# Reading the interface between a minibinder and a DUF6504 protein

A histidine sits midway along a strand of the target, a DUF6504 domain-containing protein from Actinomycetota, with its backbone available to pair with a strand from another protein. Around it lie hydrophobic side chains, acidic residues and several arginines.

Target sequence: MSKRYREPLDEVEVAAEDPTAFTWRGHRYHVLQVLGHWYEDESWWRQADGLPRHIQRTDLWRVEARNAGPTRGVYEVVRCGEDWRLDRIWD

Starting minibinder, 92 residues: HRGLTVAELQARAPAILAEIVERVIAELGEQGRELADVLRQARPRITRPSAGVVAFILDFPEGASREDMDPIPPSVYIELNRRLRERLLALQ

Here is the predicted structure of the unmutated complex.
């Protein structure tokens, strides 16, 4: 079961081109492992700014991550250009 | 002597992942048949995010769409990753 979000992420840490930590709704999450990575055309995310541009690829990661609590979750984080977003949480 | 370098692990990983993917497809039965095309697109990527740490990642570089990826349960990703990591670390 999953919920979709389109919320900006702050303070995303990256190592070897993959996210390792991010902050969401005031909580710091640490990536325990990257489960998968893919990309797709992202014209629908870019339409939020309204500019018809050469479409940049959106990168998506499915990660296992944890904040200060004991529970691990599966998150989908998305990067387009320099912008990071939380896209989905799986439970 | 331990070991394989990241480059050597990367060279060995595709055949190992392909074997794992086929086993998991078979174990999933009918669901595996539905997911087979997208699961077979998986490519292994081995990285070193920091000294002493090796990460094992499943890439889907052939333009898999969100619609292709959404039906794959997280547990399938976790199991593929676990098996790949286990097999590659056993080569050390």
């Amino acid at each position: 079961m999953s919920k979709r979000y389109r919320e900006p992420l702050d303070e995303v840490e990256v190592a070897a081109e993959d996210p390792t930590a991010f902050t969401w709704r005031g909580h710091r999450y640490h990536v325990l492992q990257v489960l998968g990575h893919w990309y797709e055309d992202e014209s629908w995310w870019r339409q939020a700014d309204g500019l018809p541009r050469h479409i940049q690829r959106t990168d998506l990661w499915r990660v296992e991550a944890r904040n200060a609590g004991p529970t691990r979750g599966v998150y989908e984080v998305v990067r387009c250009g320099e912008d990071w977003r939380l896209d989905r949480i799986w439970d | 002597h331990r070991g394989l370098t990241v480059a050597e692990l990367q060279a060995r990983a595709p055949a190992i992942l392909a074997e794992i993917v086929e086993r998991v497809i078979a174990e999933l039965g009918e669901q595996g048949r539905e997911l087979a095309d997208v699961l077979r697109q998986a490519r292994p990527r081995i990285t070193r995010p920091s000294a002493g740490v090796v990460a094992f990642i499943l890439d889907f570089p052939e333009g898999a769409s969100r619609e292709d990826m959404d039906p794959i349960p997280p547990s399938v990703y976790i199991e593929l990753n676990r098996r790949l990591r286990e097999r590659l670390l056993a080569l050390q």

That histidine is the target's His37, and the binder's second strand runs alongside it. The binder's first strand reaches target Asp18, its third helix meets a cluster of charges, and its fourth helix rests against target Leu35, Val74 and Trp90.

All structures and changes in binding here come from computation, not measurement. Each mutant is made from the incumbent, the best design so far, and compared with it.

## The paired strands and the fourth helix

The first mutant is Thr47Leu/Pro74Leu. Binder Thr47, in the first strand, only grazes target Ala16 and Asp18, while Pro74, in the fourth helix, sits against target Val74 and Trp90. Predicted binding is weaker, and the starting design stays. The mutant cannot be placed reliably on the target, so its contacts are unknown. Proline's compact ring may suit the tryptophan surface, but either edit could be responsible.

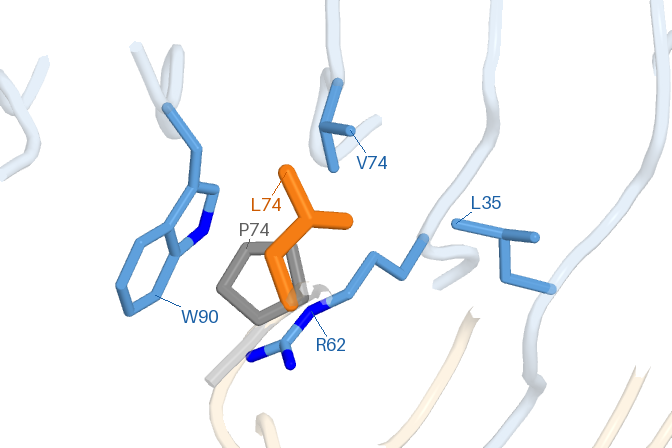
Pro74Leu is overlaid on the earlier design's pose, with the old side chain gray, the new one orange, and target Leu35, Arg62, Val74 and Trp90 blue. Dashes in these pictures mark polar contacts in a single prediction; some don't hold up in repeat predictions, and the text doesn't count them.

Arg45His/Phe60Leu alters both strands. Binder Arg45 forms a salt bridge with target Asp18, and Phe60 hydrogen-bonds, backbone to backbone, with target His37. The pair weakens predicted binding and is dropped. No dependable complex emerges. Histidine is shorter than arginine and mostly neutral, so it probably serves the aspartate poorly, though its effect cannot be separated from the leucine's.

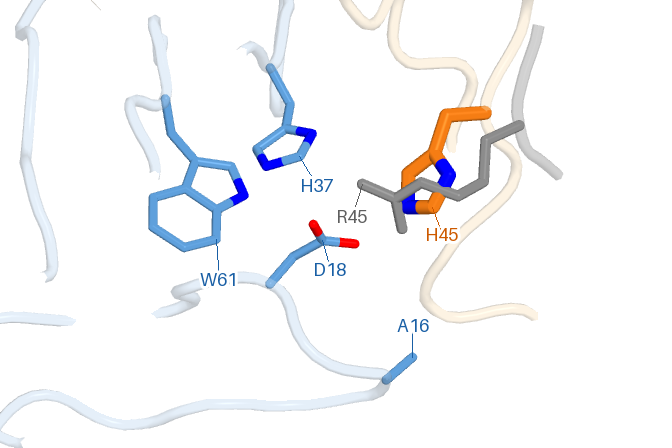
Arg45His is superimposed on the earlier pose, near target Ala16, Asp18, His37 and Trp61.

Phe60Met/Tyr77Asp changes the same strand residue along with binder Tyr77, which lies on target Leu35, Gly36 and Arg62. Again predicted binding is weaker than for the starting design, and the binder's position is uncertain. A carboxylate would be costly to bury against leucine, although losing the phenylalanine ring may also contribute.

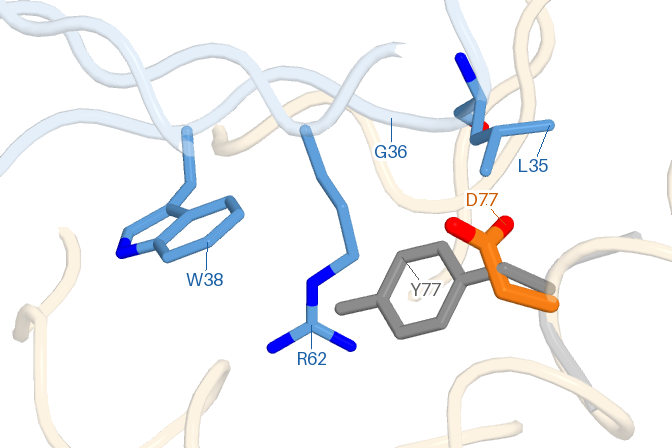
Tyr77Asp is laid onto the earlier pose beside target Leu35, Gly36, Trp38 and Arg62.

## The loop beside target Tyr39

Glu62Arg/Ala64Val edits the loop after the binder's second strand. Its Glu62 has no consistent partner, and Ala64 brushes target Trp38 and Tyr39. Predicted binding is stronger, and this mutant becomes the incumbent. The binder's new Arg62 lies against target Tyr39 and forms a salt bridge with Asp41, though it also nears the positive Arg57. Val64 still makes only glancing contact, and binder Arg66 now approaches target Arg6. The salt bridge is a tempting explanation, but a double mutant cannot assign the credit.

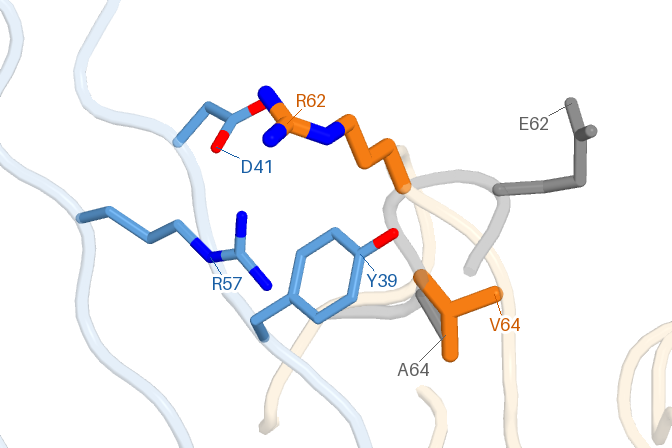
Glu62Arg/Ala64Val is shown with target Tyr39, Asp41 and Arg57.

## Along the target strand, from Gln33 to His37

Asp59Leu replaces a residue in the binder's second strand that hydrogen-bonds to target His37. Predicted binding becomes far weaker, so the incumbent stands. The mutant has no trustworthy placement. Leucine is close to aspartate in size and shape, but its side chain cannot accept a hydrogen bond, which suggests that polarity matters here.

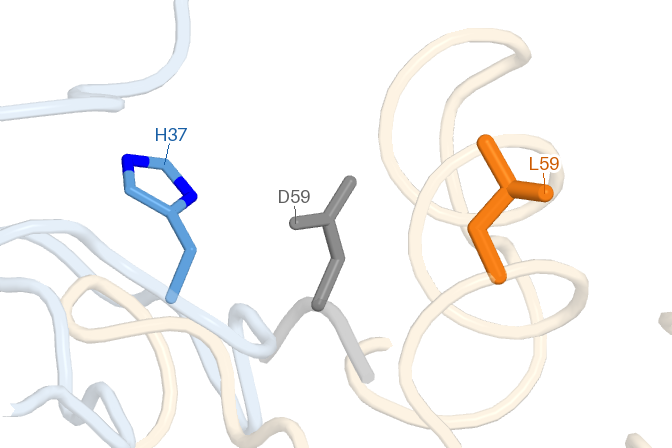
Asp59Leu is overlaid on the earlier pose next to target His37.

In the binder's fourth helix, Arg85Asn changes a side chain that hydrogen-bonds to target Gln33. The result is weaker predicted binding, and the arginine is retained. Asn85 finds no lasting contact, probably because it is too short. Elsewhere, binder Arg66 moves away from target Arg6 and Leu60, and binder Asp70 loses its salt bridge with target Arg4, so the effect may not be purely local.

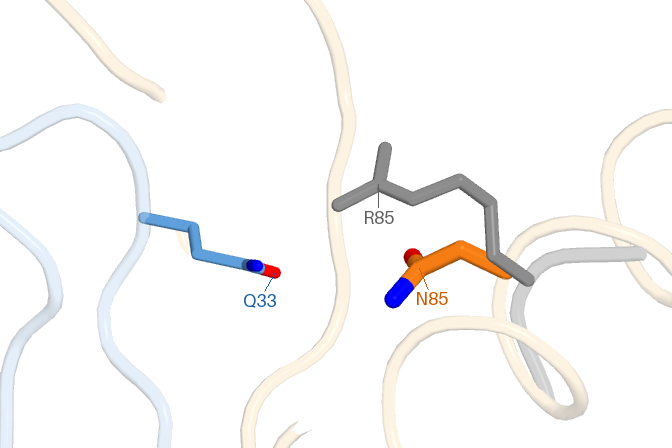
Arg85Asn appears with target Gln33.

Arg45Tyr puts an aromatic ring where the binder pairs with target Asp18. This mutant is predicted to bind far more weakly and is set aside. Its docking is unresolved, but a reasonable inference is that neutral tyrosine cannot replace a long, positive side chain opposite the aspartate. The earlier histidine mutant fits that reading.

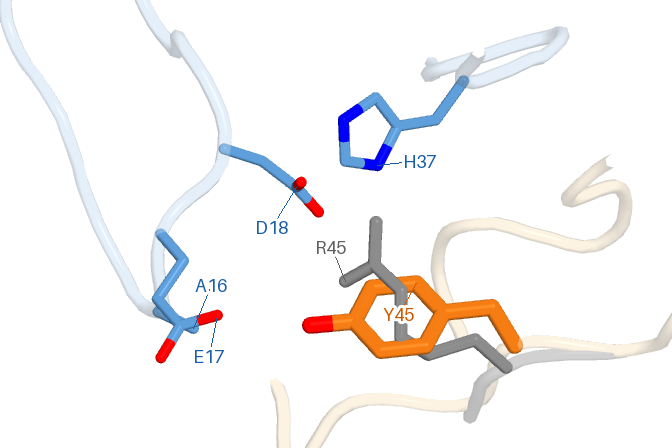
Arg45Tyr is drawn among target Ala16, Glu17, Asp18 and His37.

Arg45His/Asp59Leu changes the binder's partners for target Asp18 and His37 together. Predicted binding is far weaker than the incumbent's, with no reliable model of the complex. Because Asp59Leu causes a large loss alone, the pair says little about Arg45His.

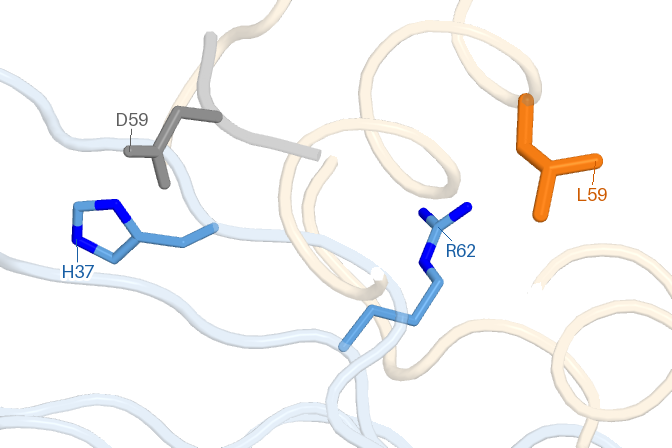
Asp59Leu from this double mutant is superimposed on the earlier pose, with target His37 and Arg62.

Asn81Tyr enlarges a residue in the binder's fourth helix that only skims target Gln33 and Val34. Predicted binding weakens sharply, and the edit is discarded. There are no dependable contacts to explain why. The ring may simply lack room, since a light contact does not always mean there is space to fill.

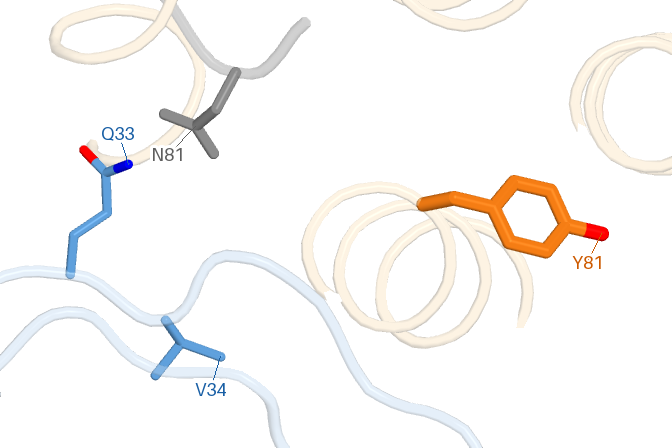
Asn81Tyr is laid onto the earlier pose beside target Gln33 and Val34.

Phe60Ser returns to the binder's backbone pairing with target His37, this time as a single edit. Far weaker predicted binding follows, and phenylalanine stays. The mutant settles into no clear arrangement on the target. Serine has the same backbone groups, so the missing ring is the likely cause, perhaps because it holds the strand in position for pairing.

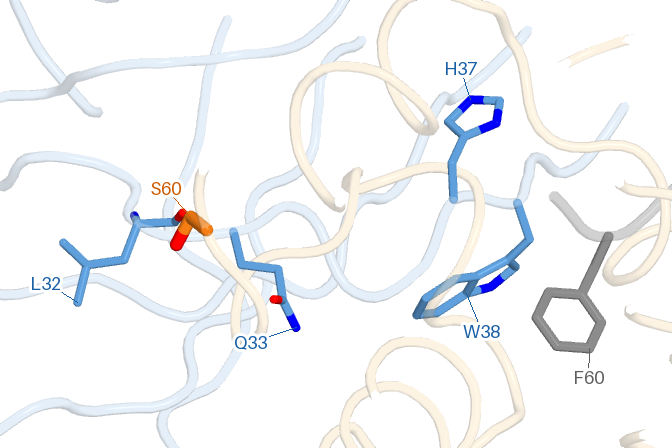
Phe60Ser is overlaid on the earlier pose, with target Leu32, Gln33, His37 and Trp38.

Asp59His offers target His37 a different polar partner in place of the binder's hydrogen-bonding aspartate. Here too predicted binding is far weaker, leaving the incumbent in place, and the geometry is uncertain. Taken with Asp59Leu, this suggests that polarity alone is insufficient and that the site prefers a small, negative acceptor.

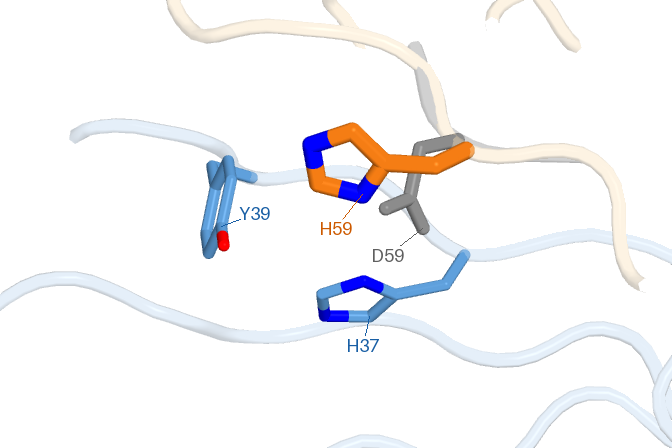
Asp59His is shown near target His37 and Tyr39.

Glu67Lys/Asn81Tyr combines edits in two helices. Binder Glu67 lies near the similarly charged target Glu40, and Asn81 lightly touches target Gln33 and Val34. Predicted binding is much weaker, and neither edit is kept. The complex cannot be modelled with confidence. Lysine could in principle relieve the repulsion, but the tyrosine is already damaging by itself and could hide any benefit.

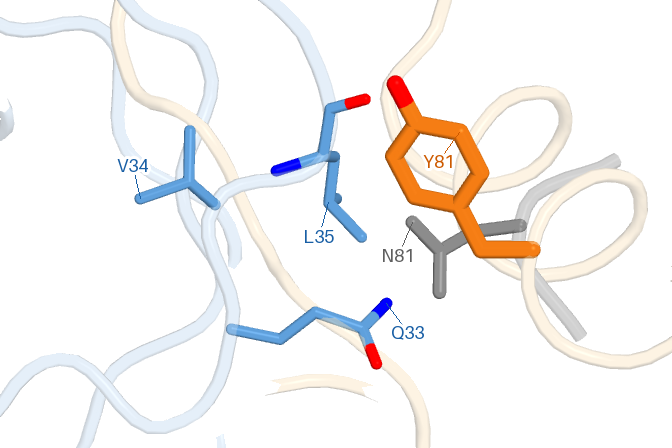
Asn81Tyr from this double mutant is placed on the earlier pose, near target Gln33, Val34 and Leu35.

## The surfaces at target Tyr39 and Leu35

Arg62Glu restores the binder's original loop residue, replacing the arginine that touches target Tyr39, pairs with Asp41 and sits near Arg57. Predicted binding is stronger, making this the new incumbent. Glu62 still rests on Tyr39 and adds a backbone hydrogen bond to it, although it now lies near the negative Asp41. Binder Arg66 is no longer close to target Arg6. The hydrogen bond and reduced repulsion between arginines may outweigh the lost salt bridge.

This incumbent differs from the start only by Ala64Val, so the earlier gain can now be credited to the valine. Its faint contacts do not explain the benefit.

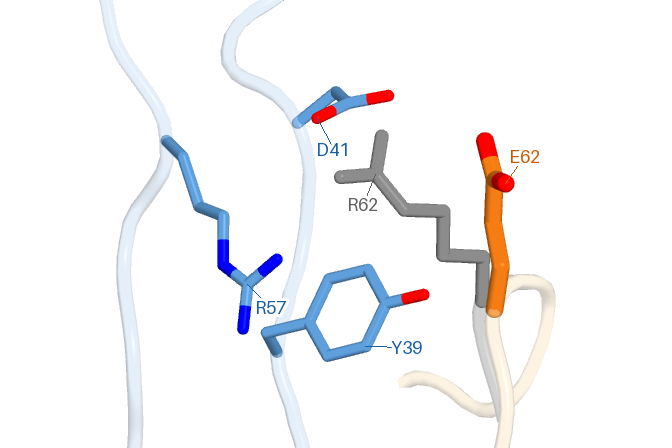
Arg62Glu appears with target Tyr39, Asp41 and Arg57.

Tyr77Leu exchanges the binder's ring over target Leu35, Gly36 and Arg62 for a smaller aliphatic side chain. Predicted binding is far stronger, and the mutant takes over as incumbent. Leu77 keeps the packing against target Leu35 and Arg62 and gives up Gly36. Leucine probably fits this surface more comfortably, favors the helix, and has no polar group to bury, unlike tyrosine or the aspartate tried earlier.

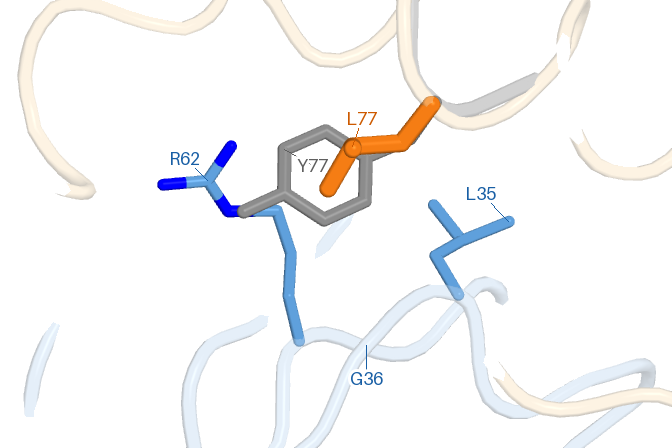
Tyr77Leu is drawn against target Leu35, Gly36 and Arg62.

## The central strand and its flanking helices

In Arg48Lys/Leu58Lys, the first edit affects a binder loop residue that grazes target Ala16, and the second a strand residue whose backbone pairs with target His37. The combination makes predicted binding far weaker and is not carried forward. No credible placement is found. A charge at position 58 could disturb hydrophobic packing around the paired strands, which makes it the likelier cause, but neither edit is tested alone.

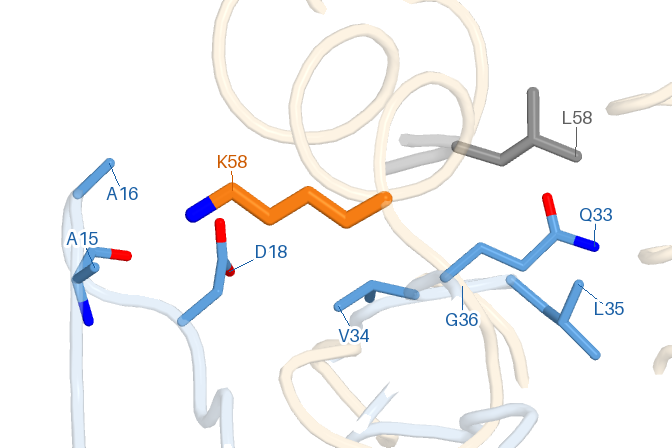
Leu58Lys is superimposed on the earlier pose, among target residues including Ala15, Ala16, Asp18 and Val34.

Asp70Ile alters a residue in the binder's third helix that forms salt bridges with target Arg4 and Arg88 while lying near the negative Glu76. Predicted binding is about the same, so the incumbent keeps its aspartate. Ile70 leans on target Arg88. That packing, with relief from the nearby glutamate, may offset the lost attractions.

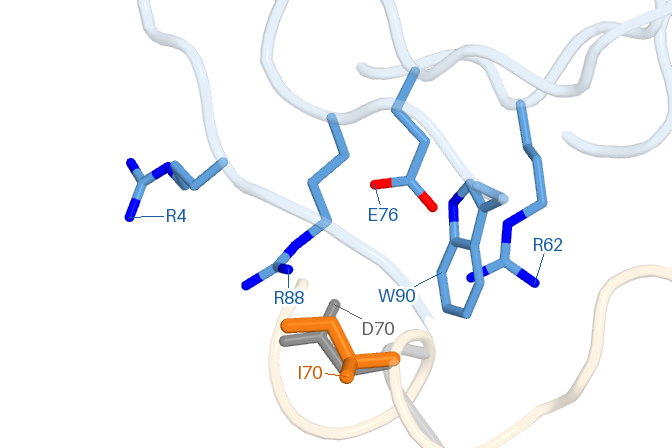
Asp70Ile is shown with target Arg4, Arg62, Glu76, Arg88 and Trp90.

Ile78Leu swaps one isomer for another where the binder's fourth helix meets target Leu35. Predicted binding is essentially unchanged, and isoleucine remains. Leu78 covers the same target leucine, which binder Asn81 now touches as well. Either branching pattern appears to supply enough hydrophobic surface.

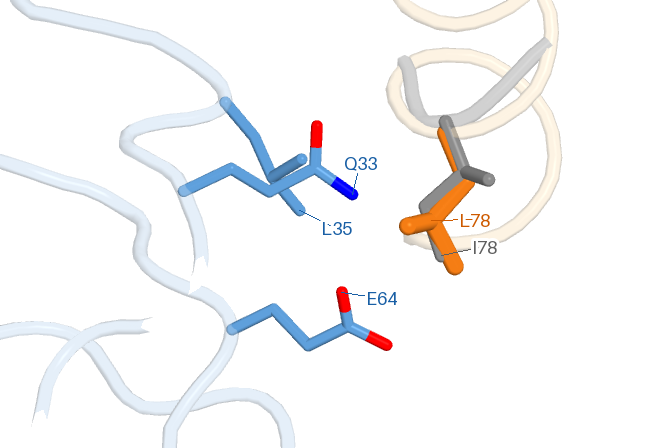
Ile78Leu appears beside target Gln33, Leu35 and Glu64.

Phe60Val places a small, branched side chain on the binder residue whose backbone bonds to target His37. Predicted binding is far weaker, and the incumbent holds. Val60 contacts target Trp38, but its backbone bond to His37 is gone. Binder Asp59 also loses its hydrogen bond to that histidine, binder Arg45 gains one, and binder Thr47 leaves target Ala16. Valine usually suits strands, so this rearrangement suggests that phenylalanine's bulk supports the local geometry. The serine mutant and the double mutants carrying leucine or methionine are consistent with that view.

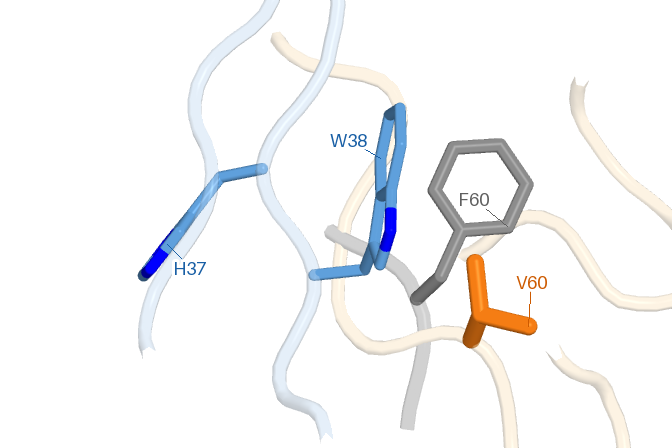
Phe60Val is drawn with target His37 and Trp38.

## The whole interface

The best design overall is the starting binder with Ala64Val/Tyr77Leu. Its predicted binding is far stronger than the start's, and its interface is modelled with confidence.

Final sequence: HRGLTVAELQARAPAILAEIVERVIAELGEQGRELADVLRQARPRITRPSAGVVAFILDFPEGVSREDMDPIPPSVLIELNRRLRERLLALQ

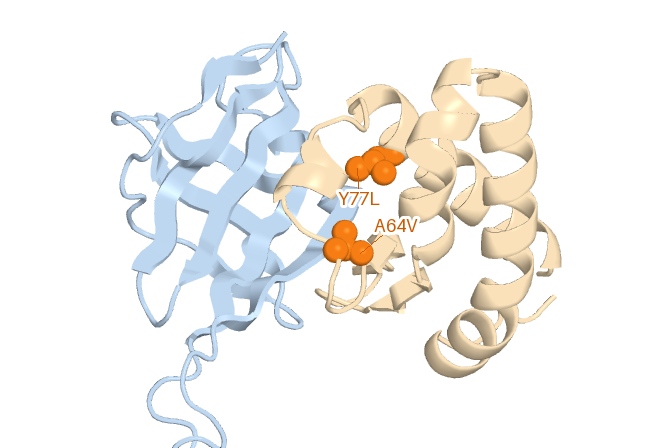
The whole final complex shows the target in pale blue and the binder in pale orange, with the side chains changed by Ala64Val/Tyr77Leu as orange spheres.

The predictions favor a binder whose strand pairs with target His37 through the backbones of Leu58 and Phe60. They favor keeping the large ring at binder position 60, an aspartate at 59 for the histidine, and an arginine at 45 for target Asp18. In the following loop, valine does better than alanine at 64, and glutamate better than arginine at 62.

On the binder's fourth helix, they favor medium-sized aliphatic residues over target Leu35: leucine at 77, and isoleucine or leucine at 78. Position 81 does better with asparagine than with a bulky ring, and 85 with an arginine long enough to reach target Gln33. Binder Pro74 is retained against target Val74 and Trp90, though it is never tested alone, while position 70 accepts either aspartate or isoleucine.

The changes to avoid, on these predictions, are shrinking binder Phe60, replacing the charged side chains at 45 and 59, putting tyrosine at 81, shortening 85, and probably introducing a charge at 58 or 77.